Designing a nanobody against liver fatty acid-binding protein

The target is liver fatty acid-binding protein from cartilaginous fish (Chondrichthyes).

Target sequence: MGISIKEKYSLVCYLSLLHCTDQTFIVMAFNGKYELENQDNFGPFMKALGLSDEMIEKGNDLKSVSEIVQNGNHFKITVTTGTKVLTNEFIVGQETDVQTPTGAKMKAIINLEGTNKLVLKAENVTSITELTGDRLVNTMTIGNIVYTRQSKKIC

Starting nanobody, numbered sequentially along the chain: QVQLVESGGGLVQPGGSLRLSCAASGFTSGPPNMAWFRQAPGKEREGVSWLEGDDGSTTYVDSVKDRFTISRHNANNTVYLQMNMLKPEDTAIYYCAAFDLFIGEIFFLYRRYWGQGTQVTVSS

Backbone model:
């Protein structure tokens, strides 16, 4: 008779993918809330960026939740790490100003490959974010060092 | 625009002291993570001391621990490196650095800002 709370959440996520018109389909595949489960090579990656061992140790223990709202090629992303919250918006393929934690603005272009892969190149770092099932996998590369984050969709 | 300007370098005898200053401008959302690096002739640039923006925590490499002190004057966003009991091996160009780092699921944004450097020479 009734739909469980888990089934309701699953149905809502499914219906988001069906939100389209007769003449166009609006891709909403990234929509959701994602919680960081694990990360690989955080220490070596941050050390290559010049951070101290103490900063690395503190950063490795922080919880991170990302909320993504996608409407076609328009994205709004809110990341909560510890007590800090940062929100940015962009349109795929268009130059945007990304606000950093210190309040500076950096120009960036984020490209979408297929329906499930976002690619950002900035300075000497490449960031690739891929949606695979209910997982969001983010891979960042500096030289030969590859840092990977995995987040699970929780809503 | 973020800008870092160092000052306070110079020539000093062994055992002497110097205080380096780094005036930081262009930050609008609280104090950034700051650091001092140094580069001796023929060597790679190395970190010396770090000051975290969030909680003010300080870190030092072993070779300068108990001789160097990093601090911040919040009113003018100036970071200092007090260097005591200086040795010839402390001779280097000292650089102020700031870190702007954001890691999210789509955004990895990293920028390290450098000053122009200030020479410190410890010699008889």
């Amino acid at each position: 008779m009734g739909i469980s709370i888990k089934e309701k959440y699953s149905l809502v996520c499914y219906l988001s993918l069906l939100h389209c018109t007769d003449q166009t389909f609006i891709v909403m595949a990234f929509n959701g809330k994602y919680e960081l489960e694990n990360q690989d090579n955080f220490g070596p990656f941050m050390k290559a960026l010049g951070l101290s061992d103490e900063m690395i140790e503190k950063g490795n223990d922080l919880k991170s939740v990302s909320e993504i709202v996608q409407n076609g090629n328009h994205f709004k992303i809110t990341v909560t790490t510890g007590t800090k919250v940062l929100t940015n918006e962009f349109i795929v393929g268009q130059e945007t100003d990304v606000q950093t934690p210190t309040g500076a603005k950096m120009k960036a272009i984020i490209n979408l490959e297929g329906t499930n892969k976002l690619v950002l190149k900035a300075e000497n770092v490449t960031s690739i974010t891929e949606l695979t099932g209910d997982r969001l996998v983010n891979t960042m590369t500096i030289g030969n060092i590859v840092y990977t984050r995995q987040s699970k969709k929780i809503c | 625009q973020v800008q870092l300007v160092e000052s306070g370098g110079g020539l000093v005898q062994p055992g002497g002291s110097l205080r380096l200053s780094c005036a930081a401008s262009g930050f609008t959302s609280g104090p950034p993570n700051m650091a001092w690096f140094r580069q001796a002739p023929g060597k790679e640039r190395e970190g010396v001391s770090w000051l975290e923006g969030d909680d003010g925590s300080t870190t030092y490499v072993d070779s300068v621990k108990d001789r160097f002190t990093i601090s911040r004057h919040n009113a003018n966003n100036t970071v200092y490196l007090q260097m005591n009991m200086l040795k010839p091996e402390d001779t280097a160009i000292y650089y102020c650095a700031a870190f702007d780092l954001f890691i999210g699921e789509i955004f990895f944004l990293y920028r390290r800002y450098w000053g122009q450097g200030t020479q410190v020479t410890v010699s008889s």

All structures and binding effects described here are predicted by computation rather than measured in the laboratory.

Mutant 1. Following Ser29Tyr, Thr59Asn and Ile106Leu, the binder is predicted to bind less tightly than the starting design, which remains the current lead. In that design, Ser29 in CDR1 rests on target Thr102, Thr59 in CDR2 hydrogen-bonds to target Glu54, and Ile106 in CDR3 lies against target Ile77, Phe90 and Leu118. The mutant cannot be placed reliably on the target, so the cause is unclear.

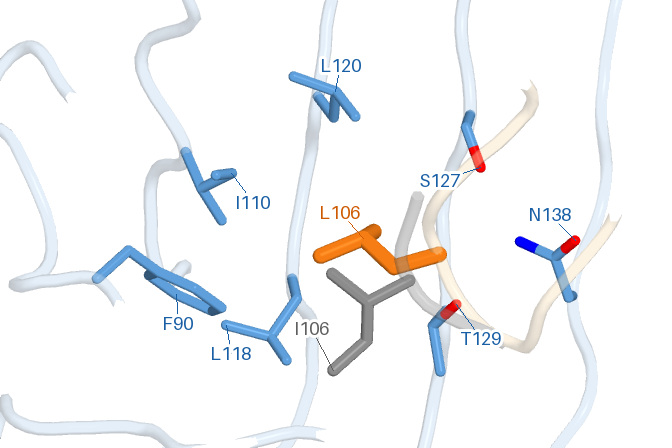
Ile106Leu near target Phe90, Leu118 and Thr129, with the old side chain gray, the new one orange and target residues blue. Each close-up shows one of several predicted models, with close polar atoms joined by dashes; only those that persist from model to model count as bonds in the text.

Mutant 2. Glu105Asp and Arg111Gln, both in CDR3, appear favorable to predicted binding, and this mutant becomes the current lead. Asp105 keeps the salt bridge to target Arg149 and the hydrogen bond to Ser151, and adds a hydrogen bond to target Ser66. The shorter acid may fit this polar site better, although Gln111, which touches target Met106 as arginine did, could also contribute.

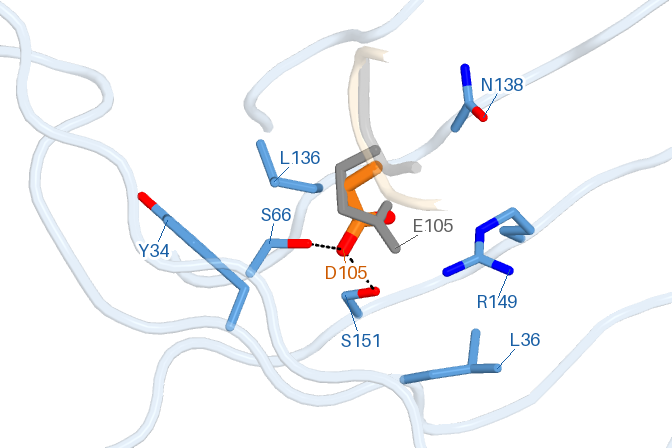
Glu105Asp near target Ser66, Arg149 and Ser151.

Mutant 3. Checked in silico, Thr59Lys, Asp105Asn and Tyr110Ser look like a major downgrade. No dependable model of the complex emerges. Asparagine lacks the charge that pairs with target Arg149, and serine lacks the ring that lay against target Leu49, so either loss could matter, as could the lysine.

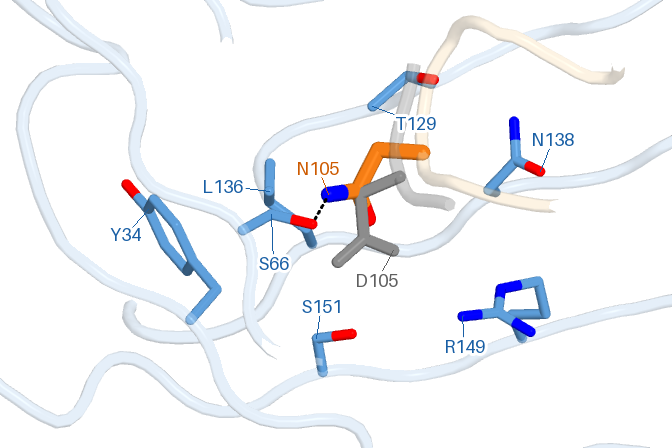
Asp105Asn near target Ser66, Asn138 and Arg149.

Mutant 4. With Glu52Leu, Thr59Asn and Asp105Gln included, the binder is expected to underperform the current lead. Leu52 in CDR2 gives up the salt bridge to target Lys58, and Asn59 loses the hydrogen bond to target Glu54. Gln105 still bonds to target Ser66 and Ser151 but cannot form the salt bridge with Arg149. Hydrogen bonds alone may not compensate for the missing charge pairs.

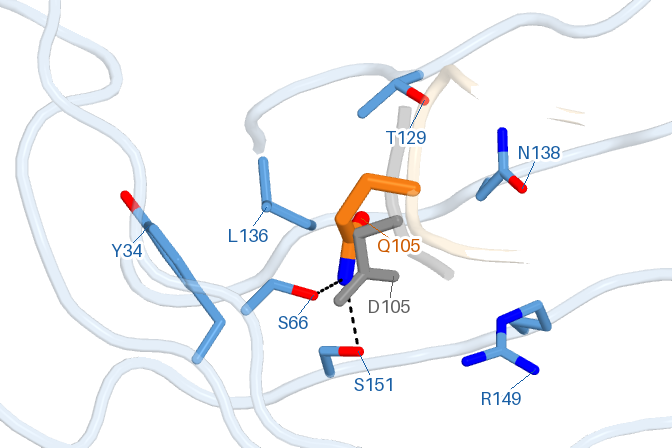
Asp105Gln near target Ser66, Arg149 and Ser151.

Mutant 5. Were the binder to take on Trp50Met, Asp54Tyr and Asp105Tyr, the predicted result would be a large loss of binding. The mutations remove a CDR2 ring that lies on target Ser52 and Met55, along with the acids paired with target Lys84 and Arg149. The mutant's position on the target is too uncertain to show which loss matters most.

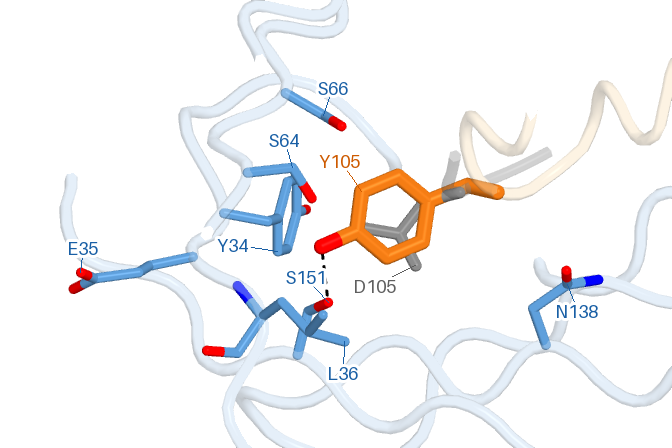
Asp105Tyr near target Tyr34, Ser66 and Ser151.

Mutant 6. After Pro31Ser, Trp50Lys and Leu51Tyr, the binder is predicted to hold the target less tightly. Lys50 still reaches target Met55 but loses the tryptophan's contact with Ser52 and its hydrogen bond to the target Gly50 backbone. Binder positions 31 and 51 have little contact before or after, making the lost ring the likeliest cause.

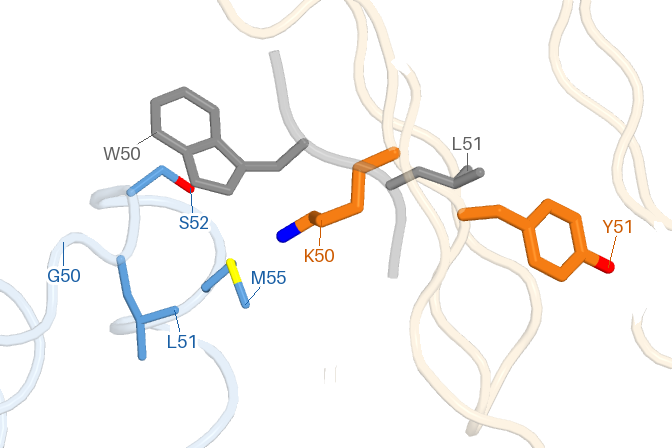
Trp50Lys and Leu51Tyr, shown with target Gly50, Ser52 and Met55.

Mutant 7. Leu51Lys, Thr59Asn and Asp100Ser seem strongly unfavorable to predicted binding. In the current lead, Asp100 in CDR3 hydrogen-bonds to target Thr100 and Thr102, which a shorter, neutral serine might do less well. The mutant settles into no reliable arrangement with the target, leaving this explanation uncertain.

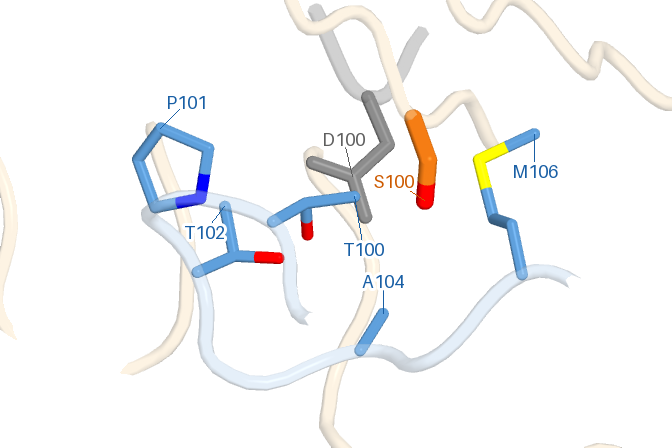
Asp100Ser near target Thr100 and Thr102.

Mutant 8. In silico, Ser29Glu and Leu109Asp look like a downgrade. Glu29 keeps the backbone hydrogen bond to target Thr102 and also reaches Gly103. In CDR3, however, Leu109 lay against target Val98 and Met106, whereas Asp109 only grazes the target. Placing a charge beside this nonpolar patch is the probable cost.

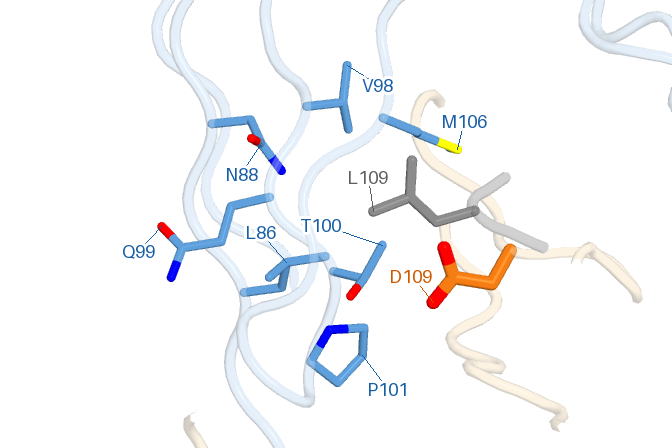
Leu109Asp near target Val98, Pro101 and Met106.

Mutant 9. With Ser29Thr and Gly30Phe, the binder is expected to track the current lead closely, and neither mutation is kept. Thr29 adds hydrogen bonds to the backbone of target Pro101 and Gly103, while the ring of Phe30 finds no lasting partner. Extra hydrogen bonds need not bring a gain, perhaps because they only replace bonds to water.

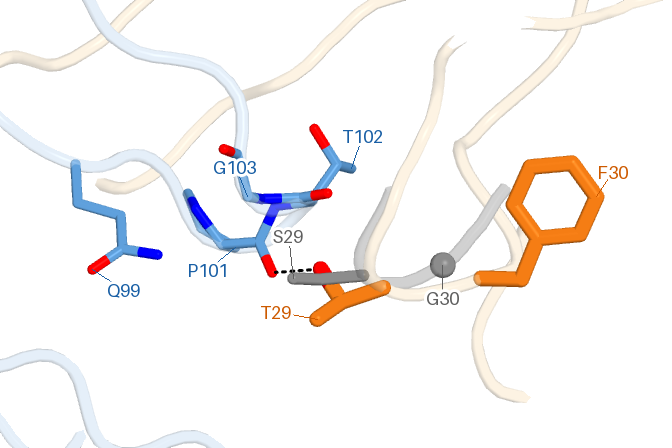
Ser29Thr and Gly30Phe, shown with target Pro101, Thr102 and Gly103.

Mutant 10. Adopting Ser29Leu, Glu52Asp and Ile103Val gives a predicted improvement in binding, and this mutant becomes the current lead. Leu29 preserves the backbone bond to target Thr102 and spreads onto Gln99 and Gly103. Asp52 retains the salt bridge to target Lys58, and Val103 in CDR3 touches target Met46, Tyr147 and Arg149 as isoleucine did. The broader contact of Leu29 is a plausible, though unproven, source of the gain.

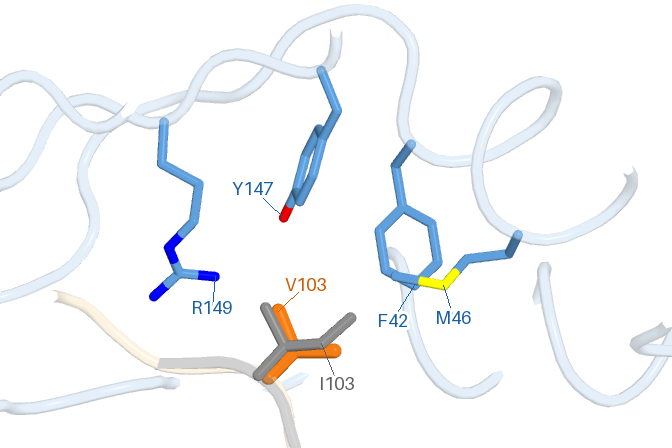
Ile103Val near target Met46, Tyr147 and Arg149.

Mutant 11. Following Thr59Asp and Phe107Ala, the binder is predicted to bind about as tightly as the current lead, which stays in place. Asp59 gains hydrogen bonds to target Ser52 and the Glu54 backbone but sits near that glutamate's negative charge. Ala107 in CDR3 abandons the ring's contacts with target Ile77, Phe90 and Val98. The contacts do not readily explain why this costs so little.

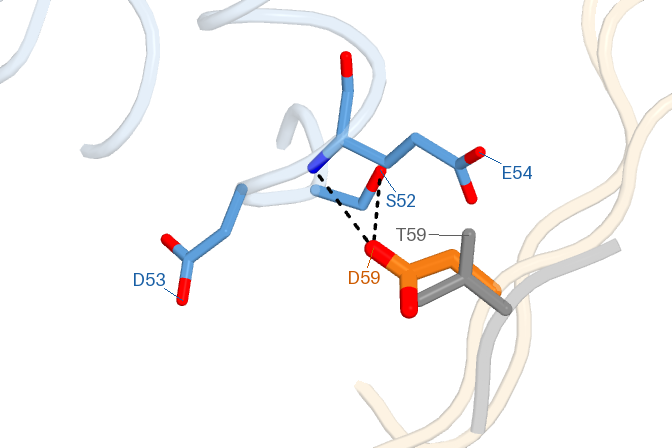
Thr59Asp near target Ser52, Asp53 and Glu54.

Mutant 12. The CDR3 mutations Phe99Ser, Arg112Lys and Tyr113Phe appear unfavorable to predicted binding. Ser99 loses the contact with target Gly50, and Lys112, though still positive, loses the hydrogen bond to the target Leu49 backbone. Position 113 had little contact to lose, so a looser hold on this target segment is the likely cause.

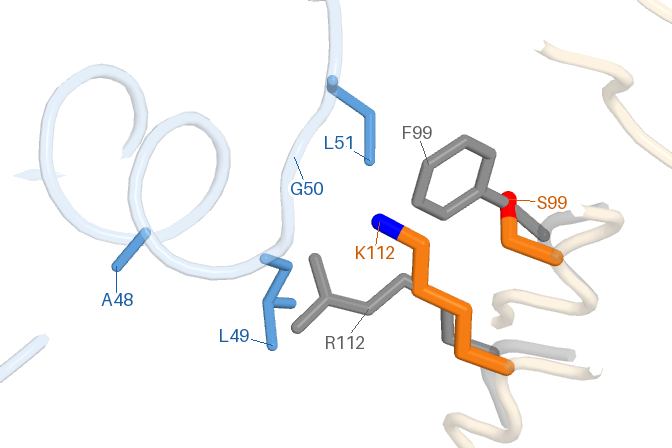
Arg112Lys and Phe99Ser near target Leu49 and Gly50.

Mutant 13. Checked in silico, Pro32Ser, Asp105Leu and Phe107Leu look like a severe downgrade. Leu105 rests on target Ser66, Ile68 and Leu136 but forfeits the salt bridge and hydrogen bonds of aspartate. Leu107 loses target Phe90 and Val98, and binder Leu29 leaves target Thr102. Since mutant 11 tolerates alanine at 107, the lost acid is the stronger suspect.

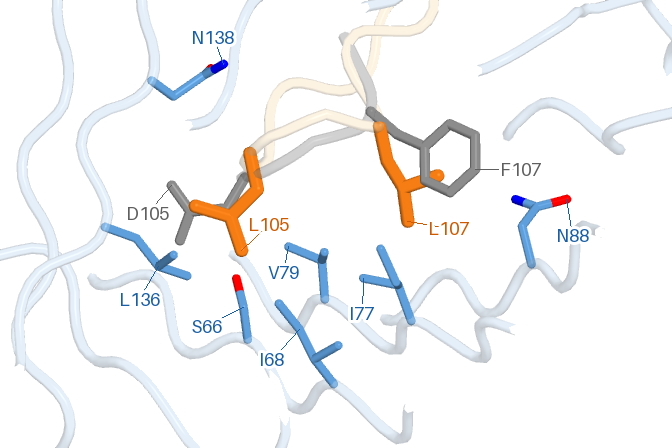
Asp105Leu and Phe107Leu near target Ser66, Ile77 and Asn88.

Mutant 14. As long as Leu29Val, Asp55Glu and Asp105Glu are included, the binder is expected to fall far below the current lead. Val29 no longer reaches target Gln99. Glu55 and Glu105 keep their salt bridges to target Lys58 and Arg149, but Glu105 loses the hydrogen bond to target Ser66. Side-chain length may matter as well as charge, although these modest changes hardly explain so large a drop.

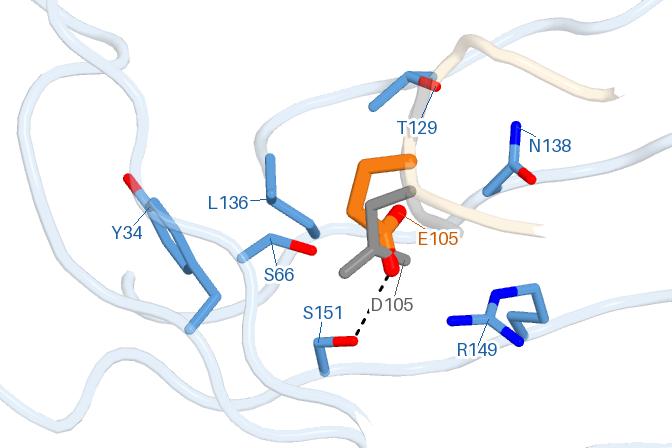
Asp105Glu near target Ser66, Arg149 and Ser151.

Mutant 15. Were the binder to take on Phe102Tyr and Leu109Phe, both in CDR3, a large loss of binding would be expected. Tyr102 loses the contacts with target Thr81, Lys84 and Leu86, while Phe109 spreads onto target Leu86, Thr100 and Pro101. The two rings may compete for space. Binder Trp50 also loses its hydrogen bond to target Gly50.

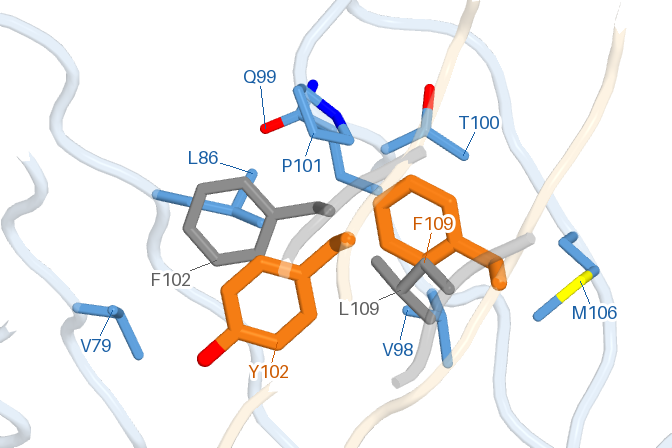
Leu109Phe and Phe102Tyr near target Leu86, Val98 and Pro101.

Mutant 16. After Gly104Tyr and Phe108Leu in CDR3, the binder is predicted to bind less tightly. Leu108 keeps target Phe45 and Met140 but no longer reaches Met46, Leu49 or Val125. Tyr104 meets target Val79, while its binder neighbors lose contacts with target Thr81 and Ser66. The loop may be underfilled at one position and crowded at the other.

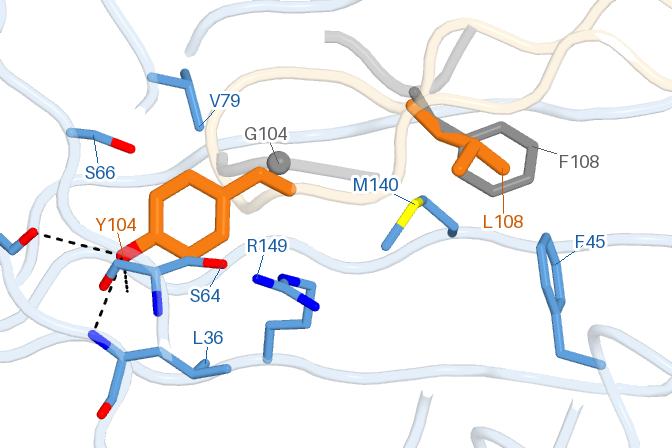
Phe108Leu and Gly104Tyr near target Phe45, Val79 and Met140.

Mutant 17. Phe102Tyr, Val103Ile and Ile106Val seem favorable to predicted binding, and this mutant becomes the current lead. With leucine still at binder position 109, Tyr102 keeps target Leu86, reaches Val98 and hydrogen-bonds to Asn88, which suggests that its effect depends on its neighbors. Ile103 touches the same side chains as valine did. Val106 trades target Ile68 for Phe90, and its backbone bonds to target Asn138 instead of Ser127. The gain may reflect a reseating of the whole loop.

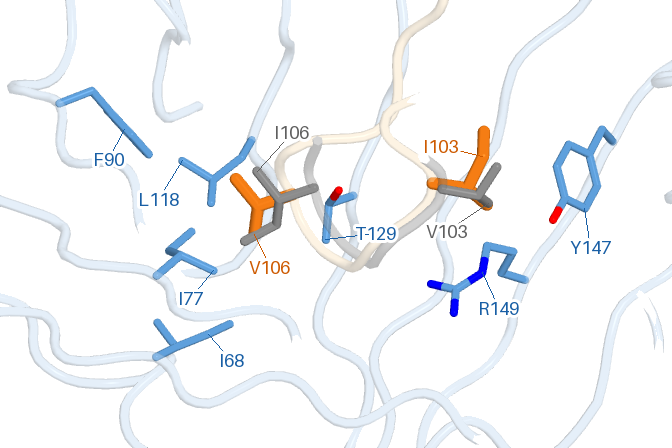
Ile106Val and Val103Ile near target Phe90, Thr129 and Tyr147.

Mutant 18. In silico, Phe99Leu, Asp105Pro and Val106Ile look like a downgrade. Leu99 loses target Leu49 and Gly50, and Pro105 gives up the salt bridge to target Arg149 and the hydrogen bonds to Ser66, Asn138 and Ser151. Ile106 adds contacts with target Ile68 and Ile110, apparently too little to compensate.

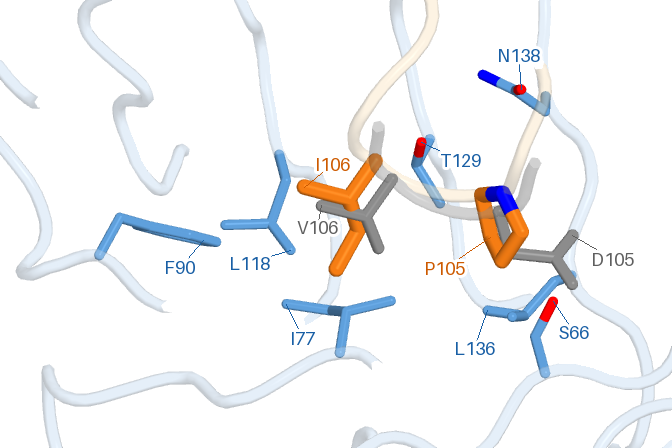
Val106Ile and Asp105Pro near target Ser66, Phe90 and Asn138.

The best design overall is mutant 17, predicted to bind far better than the start. It carries Ser29Leu, Glu52Asp, Phe102Tyr, Glu105Asp, Ile106Val and Arg111Gln, with position 103 back to isoleucine.

Final sequence: QVQLVESGGGLVQPGGSLRLSCAASGFTLGPPNMAWFRQAPGKEREGVSWLDGDDGSTTYVDSVKDRFTISRHNANNTVYLQMNMLKPEDTAIYYCAAFDLYIGDVFFLYQRYWGQGTQVTVSS

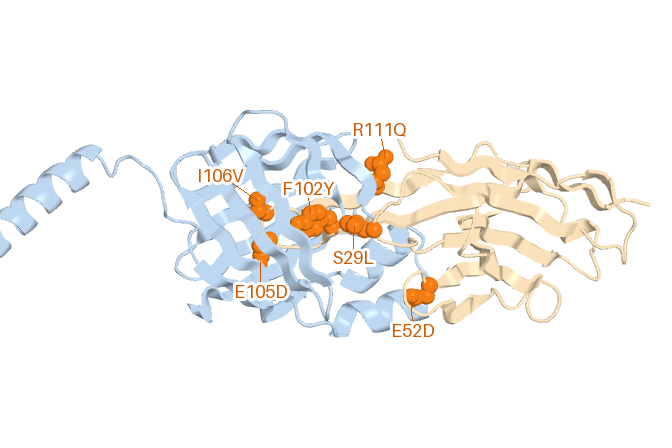
The final complex, with the target pale blue, the binder pale orange and side chains that differ from the start as orange spheres.

Because the mutations come in groups, individual preferences remain inferences. The predictions favor a largely hydrophobic CDR3 with a short acid at position 105, where aspartate pairs with target Arg149 and bonds to Ser66, Asn138 and Ser151. Every mutant that replaces this aspartate fares worse. Around it, they favor branched nonpolar side chains at 103 and 106, against target Met46 and Phe90 respectively, leucine at 109 against target Met106, and tyrosine at 102 beside target Asn88. Aromatic rings suit binder positions 99, 108 and 110, which cover target Leu49, Met140 and Phe45 in the final model, whereas the ring at 107 appears less essential.

The predictions also favor Leu29 and Asp100 against the target's Thr102 loop, Trp50 against target Met55, Arg112 at the target Leu49 backbone, and CDR2 acids facing target Lys58 and Lys84. They argue against neutralizing the paired acids, removing the ring at 50, adding bulk at 104, placing a charge at 109, or combining phenylalanine at 109 with tyrosine at 102.